# Designing a minibinder for a Synechococcus STAS domain

The target was a STAS domain-containing protein from Synechococcus lacustris.

Target sequence: LKSFKLYCPMRITKGGHQEWQIVFIEGAVDSKTSSELRAFLDIEVSHEMPVALELSKVPFMSSAGLRTLLLLHQKTKNAGTQLALVGMVNEIIETMRITGFLQHFTLIDSVELLPST

Starting minibinder: QFFEEFETEGFVERLLNGTPEEKEEAFAEFTMEMLAELDGDEEEFAEILKPLPPDIAEKFMEVFRKYAETGDTEEVFEEFREAYADYVRKAAQ

Predicted starting complex, target first:
């Protein structure tokens, strides 16, 4: 396999922590990689369990990335599950705050701090 | 096509560090793309807008309905930009 780590700027893996599905995202989330993230979330993430996105290695998120978070929030809310955003960098938090949409999200500093459901 | 050209470039930078006009444009692009991705679902759009002041949210809903009637993306983009400018002015008070 040709390595795309630096040429495809996003890497997604999935793990777990108690009841939480943890999606680890590394790299920029731009318009192209947002499509990959949405596909992964649609296929690999269960509507019946809480979802956490681990974002501590995401230095940049485009508008498409932010819209993906809002859409995921709506999906989890409609399904009666939870969404947590873990380790999100300050620049992205401030963007959400200025738009007024930050209040939709549960922000947590690290996976170890995820609440029991 | 218009959404694709704005979607990929500098959204966070424009929103955080841009001129007032650049911030308005970035937000309008974001909102237009959200509208498209919700496939015109008025109830979902209203739910996303709930954190905003009610009078601002209603302005956005009025623009949403106009888009549903006319399909005029240029006019709707300008109206979202103006609604966001109102939001920014209100939030600064």

All structures and binding outcomes here are computational predictions, and none has been measured.

## The binder's face near target Ser63 and Arg67

Round 1 combined E7L, L38V and E44R. The binder's Glu7 had touched target Ser31, Ser63 and Ala64 and formed a salt bridge with Arg67. Binder Leu38 had grazed target Leu71, and binder Glu44 had hydrogen-bonded to target Asn78. In our computational screen, the trio was predicted to weaken binding greatly. No reliable complex emerged. Losing the salt bridge may have contributed, but the replacements could not be judged separately.

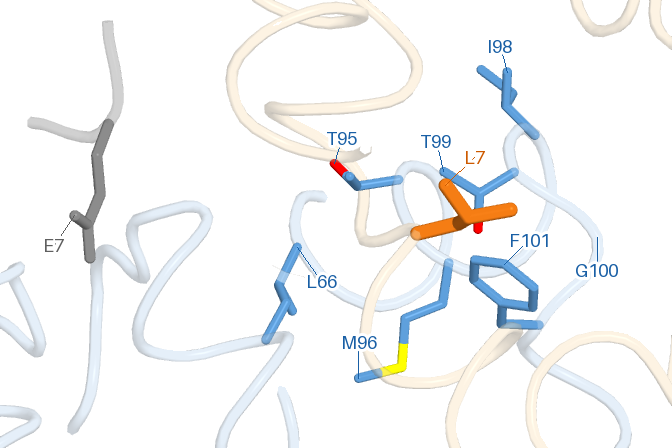
E7L overlaid on the parent's pose, with target Leu66, Thr95 and Phe101 also drawn (old side chain gray, new orange, target residues blue). Each close-up shows one of several predicted models, with close polar atoms joined by dashes; some don't hold up in repeat predictions, and the text doesn't count them.

Round 2 paired T8E with T31W. Binder Thr8 had rested on target Ser31, while binder Thr31 had no lasting contact. The predicted result was a gain in binding, and this variant became the parent. Glu8 lay against target Ser62, and Trp31 reached target Phe101. A large indole could plausibly cover nonpolar surface beyond threonine's reach, though neither replacement was tested alone.

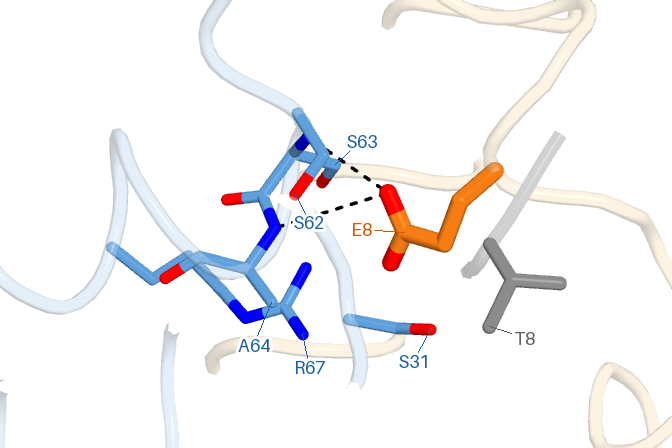
T8E with target Ser31, Ser62 and Ser63.

Round 3 brought F30D and M34S. Binder Phe30 had nestled among target Ser63, Leu66, Arg67, Leu70 and Phe101, and binder Met34 against target Arg67 and Leu70. The prediction flagged this pair as probably far looser than the parent. It yielded no dependable pose. Small polar side chains presumably left this greasy patch poorly covered.

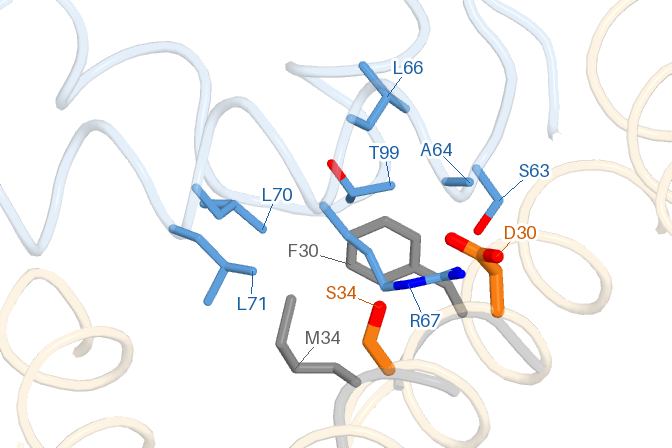
F30D and M34S overlaid on the parent's pose, with target Leu66, Arg67 and Leu70.

Round 4 tried E8S, shortening the glutamate that met target Ser62. Relative to the parent, it seemed to leave predicted complex formation unaffected, and it was not kept. Ser8 only brushed target Ser62 and Ser63, suggesting that the glutamate contributed little at this stage.

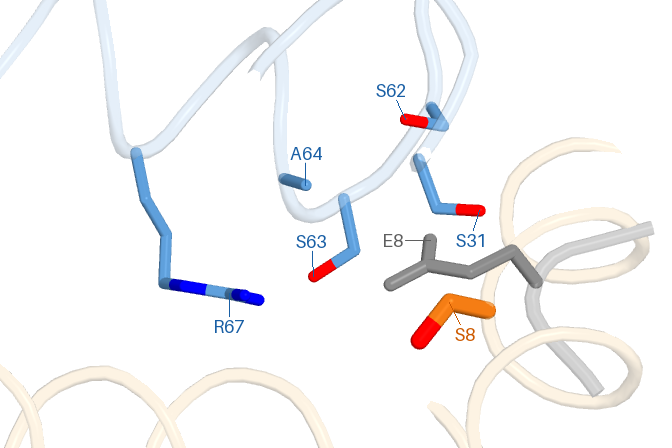
E8S with target Ser31, Ser62 and Ser63.

Round 5 made Q1S, E9R and F11Q. Binder Gln1 and Glu9 had no stable partners, whereas binder Phe11 had touched target Ser63, Leu66 and Thr95. When we introduced all three, we saw tighter predicted binding, and they were carried forward. Arg9 leaned on target Phe60, while Ser1 and Gln11 made no persistent contact. Binder Glu8 gained hydrogen bonds to target Ser31, and binder Glu33 gained one to target Ser63. Arginine suits an aromatic neighbor, but the benefit could also have come from this wider rearrangement.

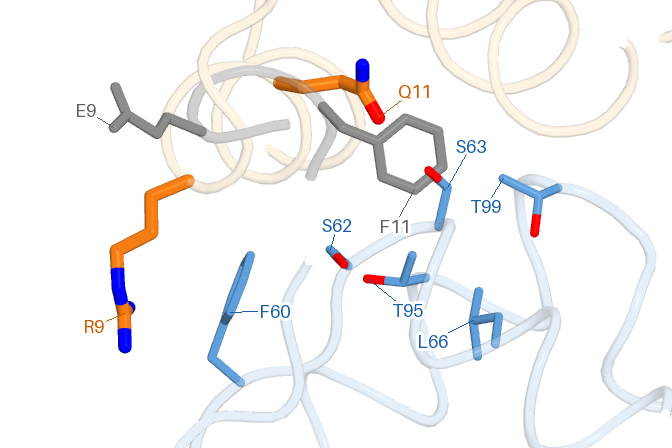
F11Q and E9R with target Phe60, Ser63, Leu66 and Thr95.

## The loop near target His104 and the salt bridges

Round 6 tested P51F in a binder loop, where the proline had sat against target His104. The sequence containing it was predicted to bind more loosely. Phe51 reached target Leu70, His73, Phe101 and His104, and its backbone hydrogen-bonded to His104, but binder Ile48 lost its own backbone bond to that histidine. Proline's rigidity may have mattered more than the added contacts.

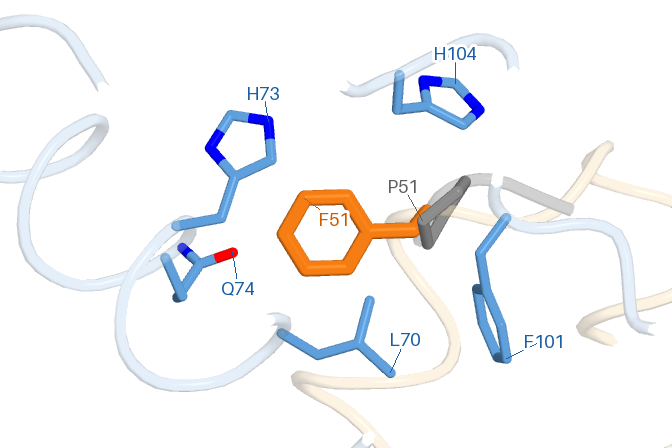
P51F with target Leu70, His73, Phe101 and His104, the parent overlaid on the new pose.

Round 7 joined L16V and E47K. Binder Leu16 had lain across target Glu91 and Glu94, and binder Glu47 had formed a salt bridge with target Lys77. The screen predicted much weaker binding. No convincing pose remained. Valine has less reach than leucine, and the new lysine would face a like charge, so either could have been responsible.

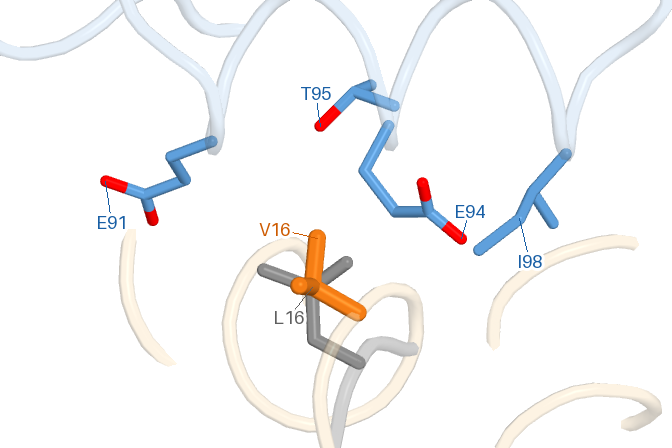
L16V with target Glu91, Glu94, Thr95 and Ile98.

Round 8 combined R9K and E37R. Binder Arg9 had touched target Phe60, and binder Glu37 had been salt-bridged to target Arg67. For this variant, the computed result was a large loss in binding. The complex could not be modelled reliably. Placing arginine opposite arginine was a likely cause, although R9K may have contributed.

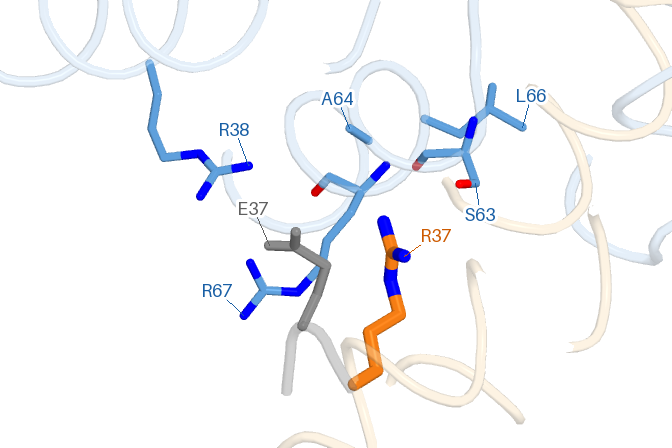
E37R overlaid on the parent's pose, with target Arg38 and Arg67.

## The edges and center of helices 1 and 2

Round 9 tried F27Y, on a binder ring that only skimmed target Ile98. It was flagged as probably indistinguishable from the parent in predicted binding, and the parent stayed. Tyr27 lightly touched target Ile98 and Thr99, so the added hydroxyl apparently found little to do.

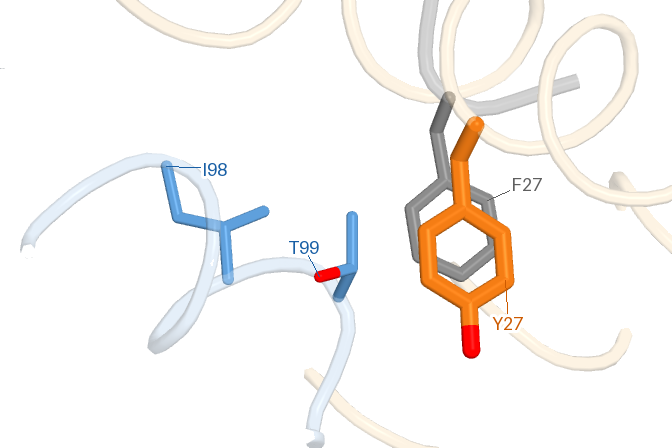
F27Y with target Ile98 and Thr99.

Round 10 introduced N17Y, where the binder's asparagine had no regular partner. Relative to the parent, it seemed to favor complex formation in the model, and it was adopted. Tyr17 both pressed against target Glu91 and hydrogen-bonded to it. The longer side chain probably bridged a gap that asparagine could not. Binder Trp31 also gained a hydrogen bond to the backbone of target Thr99.

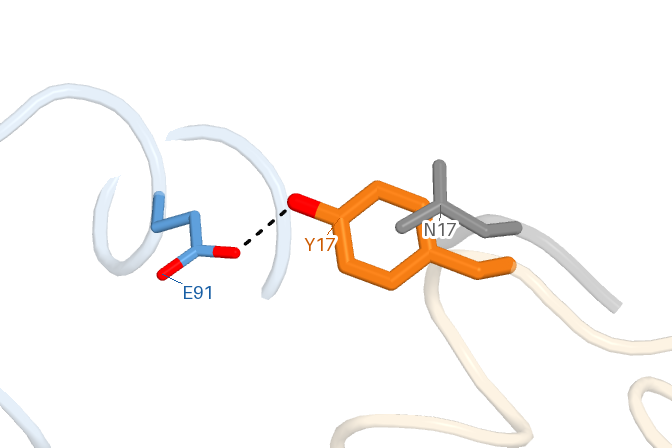
N17Y with target Glu91.

Round 11 paired F6V with M34I. Binder Phe6 had no sustained target contact, while binder Met34 had touched target Arg67, Leu70 and Phe101. With both introduced, we saw far looser predicted binding. No trustworthy pose was found. Like serine earlier, isoleucine may have lacked methionine's flexible reach, or F6V may have disturbed the binder's own packing.

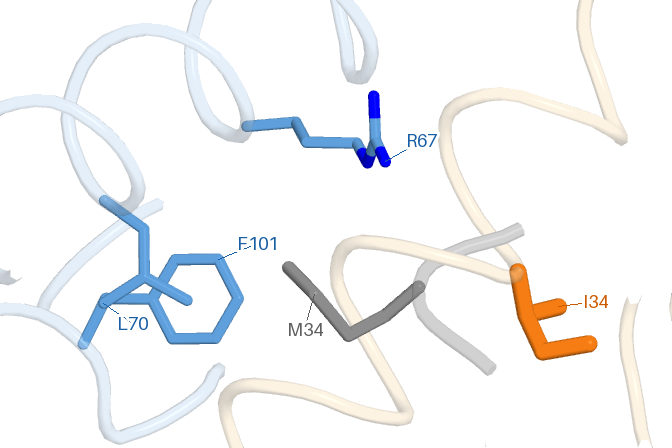
M34I with target Arg67, Leu70 and Phe101.

Round 12 made F30L and E37Y. Binder Phe30 had contacted target Ser63, Leu66, Thr99 and Phe101, and binder Glu37 had paired with target Arg38 and Arg67. The sequence containing both was predicted to bind much more loosely. It had no credible placement on the target. An aromatic ring and two salt bridges were removed together, leaving their shares of the loss unknown.

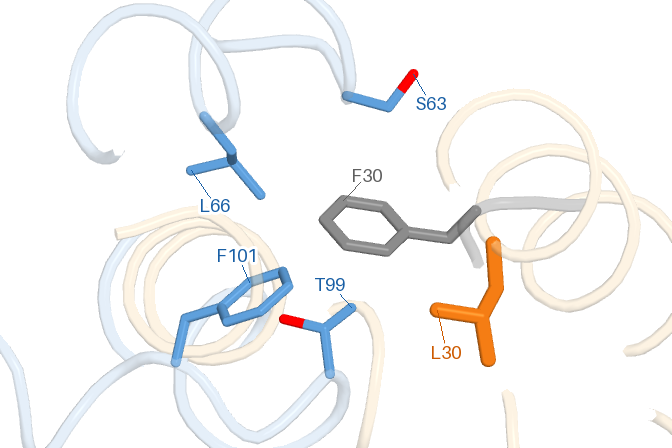
F30L overlaid on the parent's pose, with target Ser63, Leu66, Thr99 and Phe101.

## Side chains facing target Phe60, Glu91, Phe101 and His104

Round 13 tested V12F, enlarging a binder valine that rested on target Phe60. In the screen, it was predicted to weaken binding sharply. Phe12 touched target Phe60, Met61, Ser62 and Thr95, but binder Trp31 and Tyr87 lost hydrogen bonds to the target backbone. The ring may have wedged the partners out of alignment.

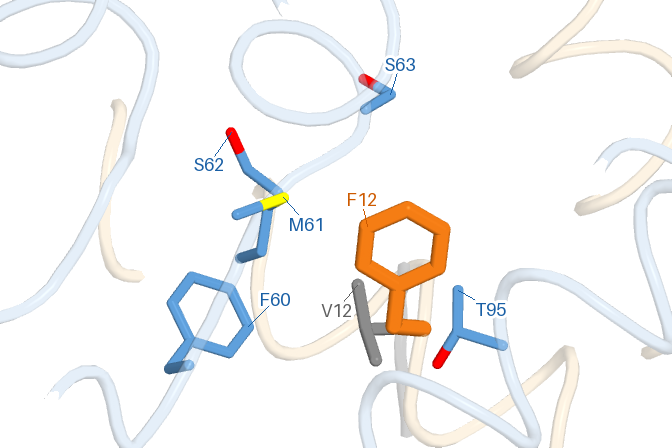
V12F with target Phe60, Met61, Ser62 and Thr95.

Round 14 returned to P51F in the newer parent, whose proline still met target His104. The predicted result was a large loss in binding. Phe51 contacted target His73, Gln74, Phe101 and His104, while binder Met34 lost target Phe101 and binder Trp31 lost its bond to target Thr99. Accommodating the ring seemed again to cost contacts elsewhere.

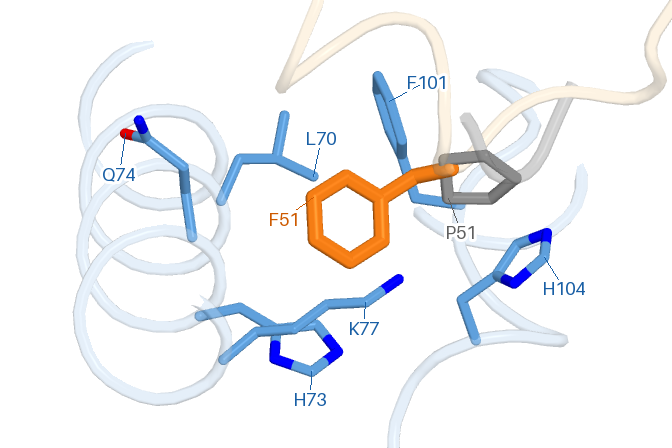
P51F with target His73, Gln74, Phe101 and His104, the parent overlaid on the new pose.

Round 15 took L16V alone, replacing the leucine that lay on target Glu91 and Glu94. The model flagged it as probably far looser than the parent. Val16 only grazed those glutamates and target Thr95 and Ile98. Valine was likely too short, and it is also less suited to a helix. This replacement might therefore have explained round 7 without E47K.

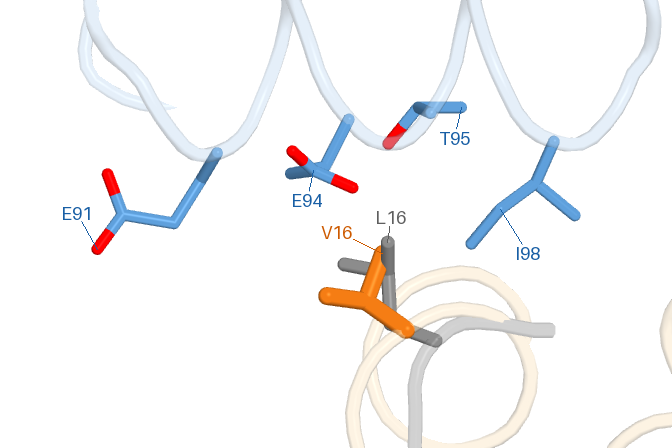
L16V with target Glu91, Glu94, Thr95 and Ile98.

Round 16 combined E37D and P51F, changing the binder's partner for target Arg38 and Arg67 and its partner for target His104. Relative to the parent, the pair seemed strongly to disfavor predicted complex formation. Asp37 kept both salt bridges, and Phe51 touched target His73, Phe101 and His104. The contacts lost elsewhere matched round 14, so P51F could account for the result, leaving aspartate's effect unresolved.

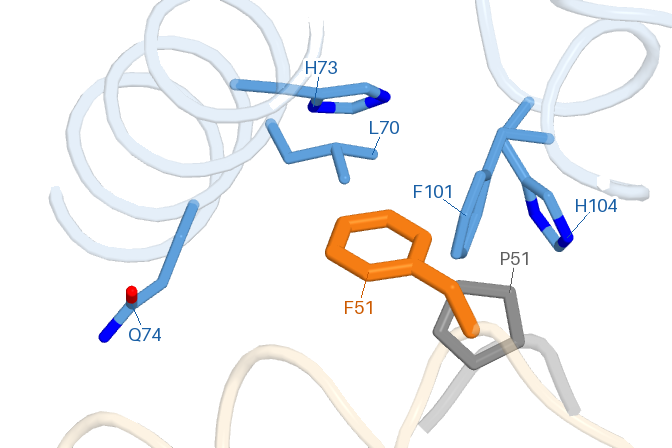
P51F with target His73, Phe101 and His104, the parent overlaid on the new pose.

Round 17 tried V12I, adding one carbon to the valine beside target Phe60. On introducing it, we saw looser predicted binding. Ile12 retained target Phe60 and added Ser62. Those contacts alone did not explain the decline, but the steeper loss with phenylalanine suggested limited room.

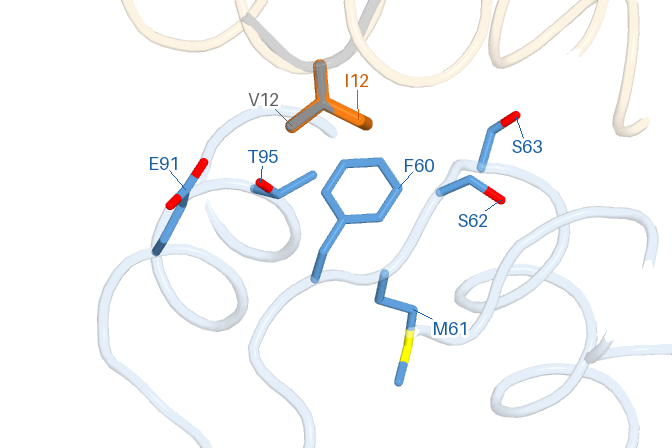
V12I with target Phe60 and Ser62.

Round 18 made F30G, removing the binder ring that touched target Ser63, Leu66, Thr99 and Phe101. This sequence was predicted to bind far more loosely. No reliable complex was obtained. Glycine probably left a cavity and loosened the helix, in keeping with the losses in both earlier variants lacking Phe30.

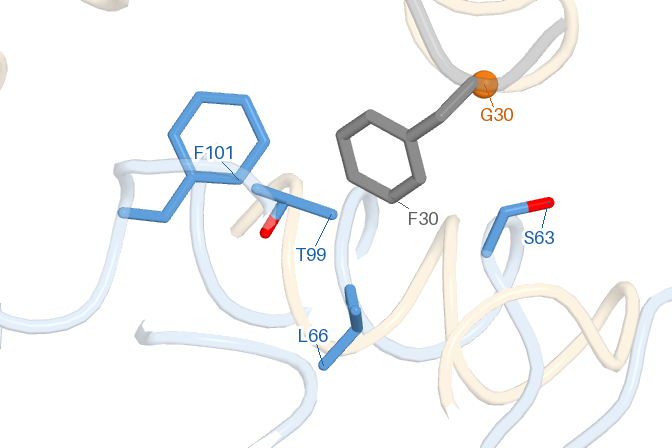
F30G overlaid on the parent's pose, with target Ser63, Leu66, Thr99 and Phe101.

## The interface as a whole

The best design came from round 10 and carried Q1S, T8E, E9R, F11Q, N17Y and T31W. Its interface was modelled with confidence, and its predicted binding was far better than the starting design's.

Final minibinder: SFFEEFEERGQVERLLYGTPEEKEEAFAEFWMEMLAELDGDEEEFAEILKPLPPDIAEKFMEVFRKYAETGDTEEVFEEFREAYADYVRKAAQ

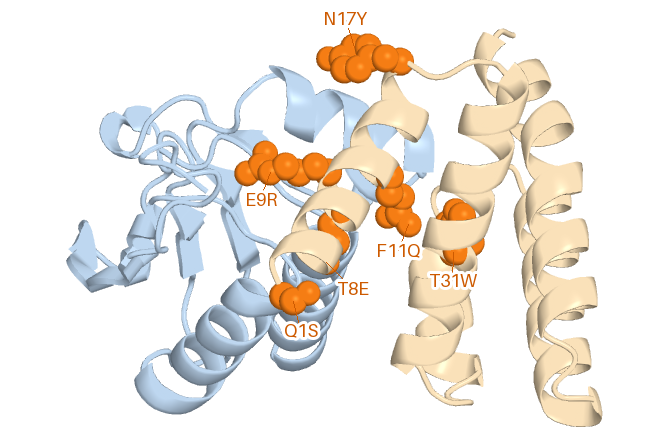
The final complex, with the target pale blue, the binder pale orange and side chains that differ from the start as orange spheres.

The predictions favor large nonpolar side chains around target Leu66, Leu70 and Phe101, supplied by binder Phe30, Trp31, Met34 and Ile48. Of these, Phe30 has the clearest support. Along helix 1, they favor a compact valine at position 12 against target Phe60, leucine at 16 across target Glu91 and Glu94, and tyrosine at 17 to hydrogen-bond with Glu91. In the loop beside target His104, they favor proline at 51 over phenylalanine.

The modelled interface also places acids at binder positions 33, 37 and 47, opposite target Arg38, Arg67 and Lys77, although no round isolated their value. Positions 8 and 27 tolerated the replacements tried. The predictions argue against shrinking positions 16 or 30 and against adding bulk at 12 or 51, even when the larger side chain touches more of the target.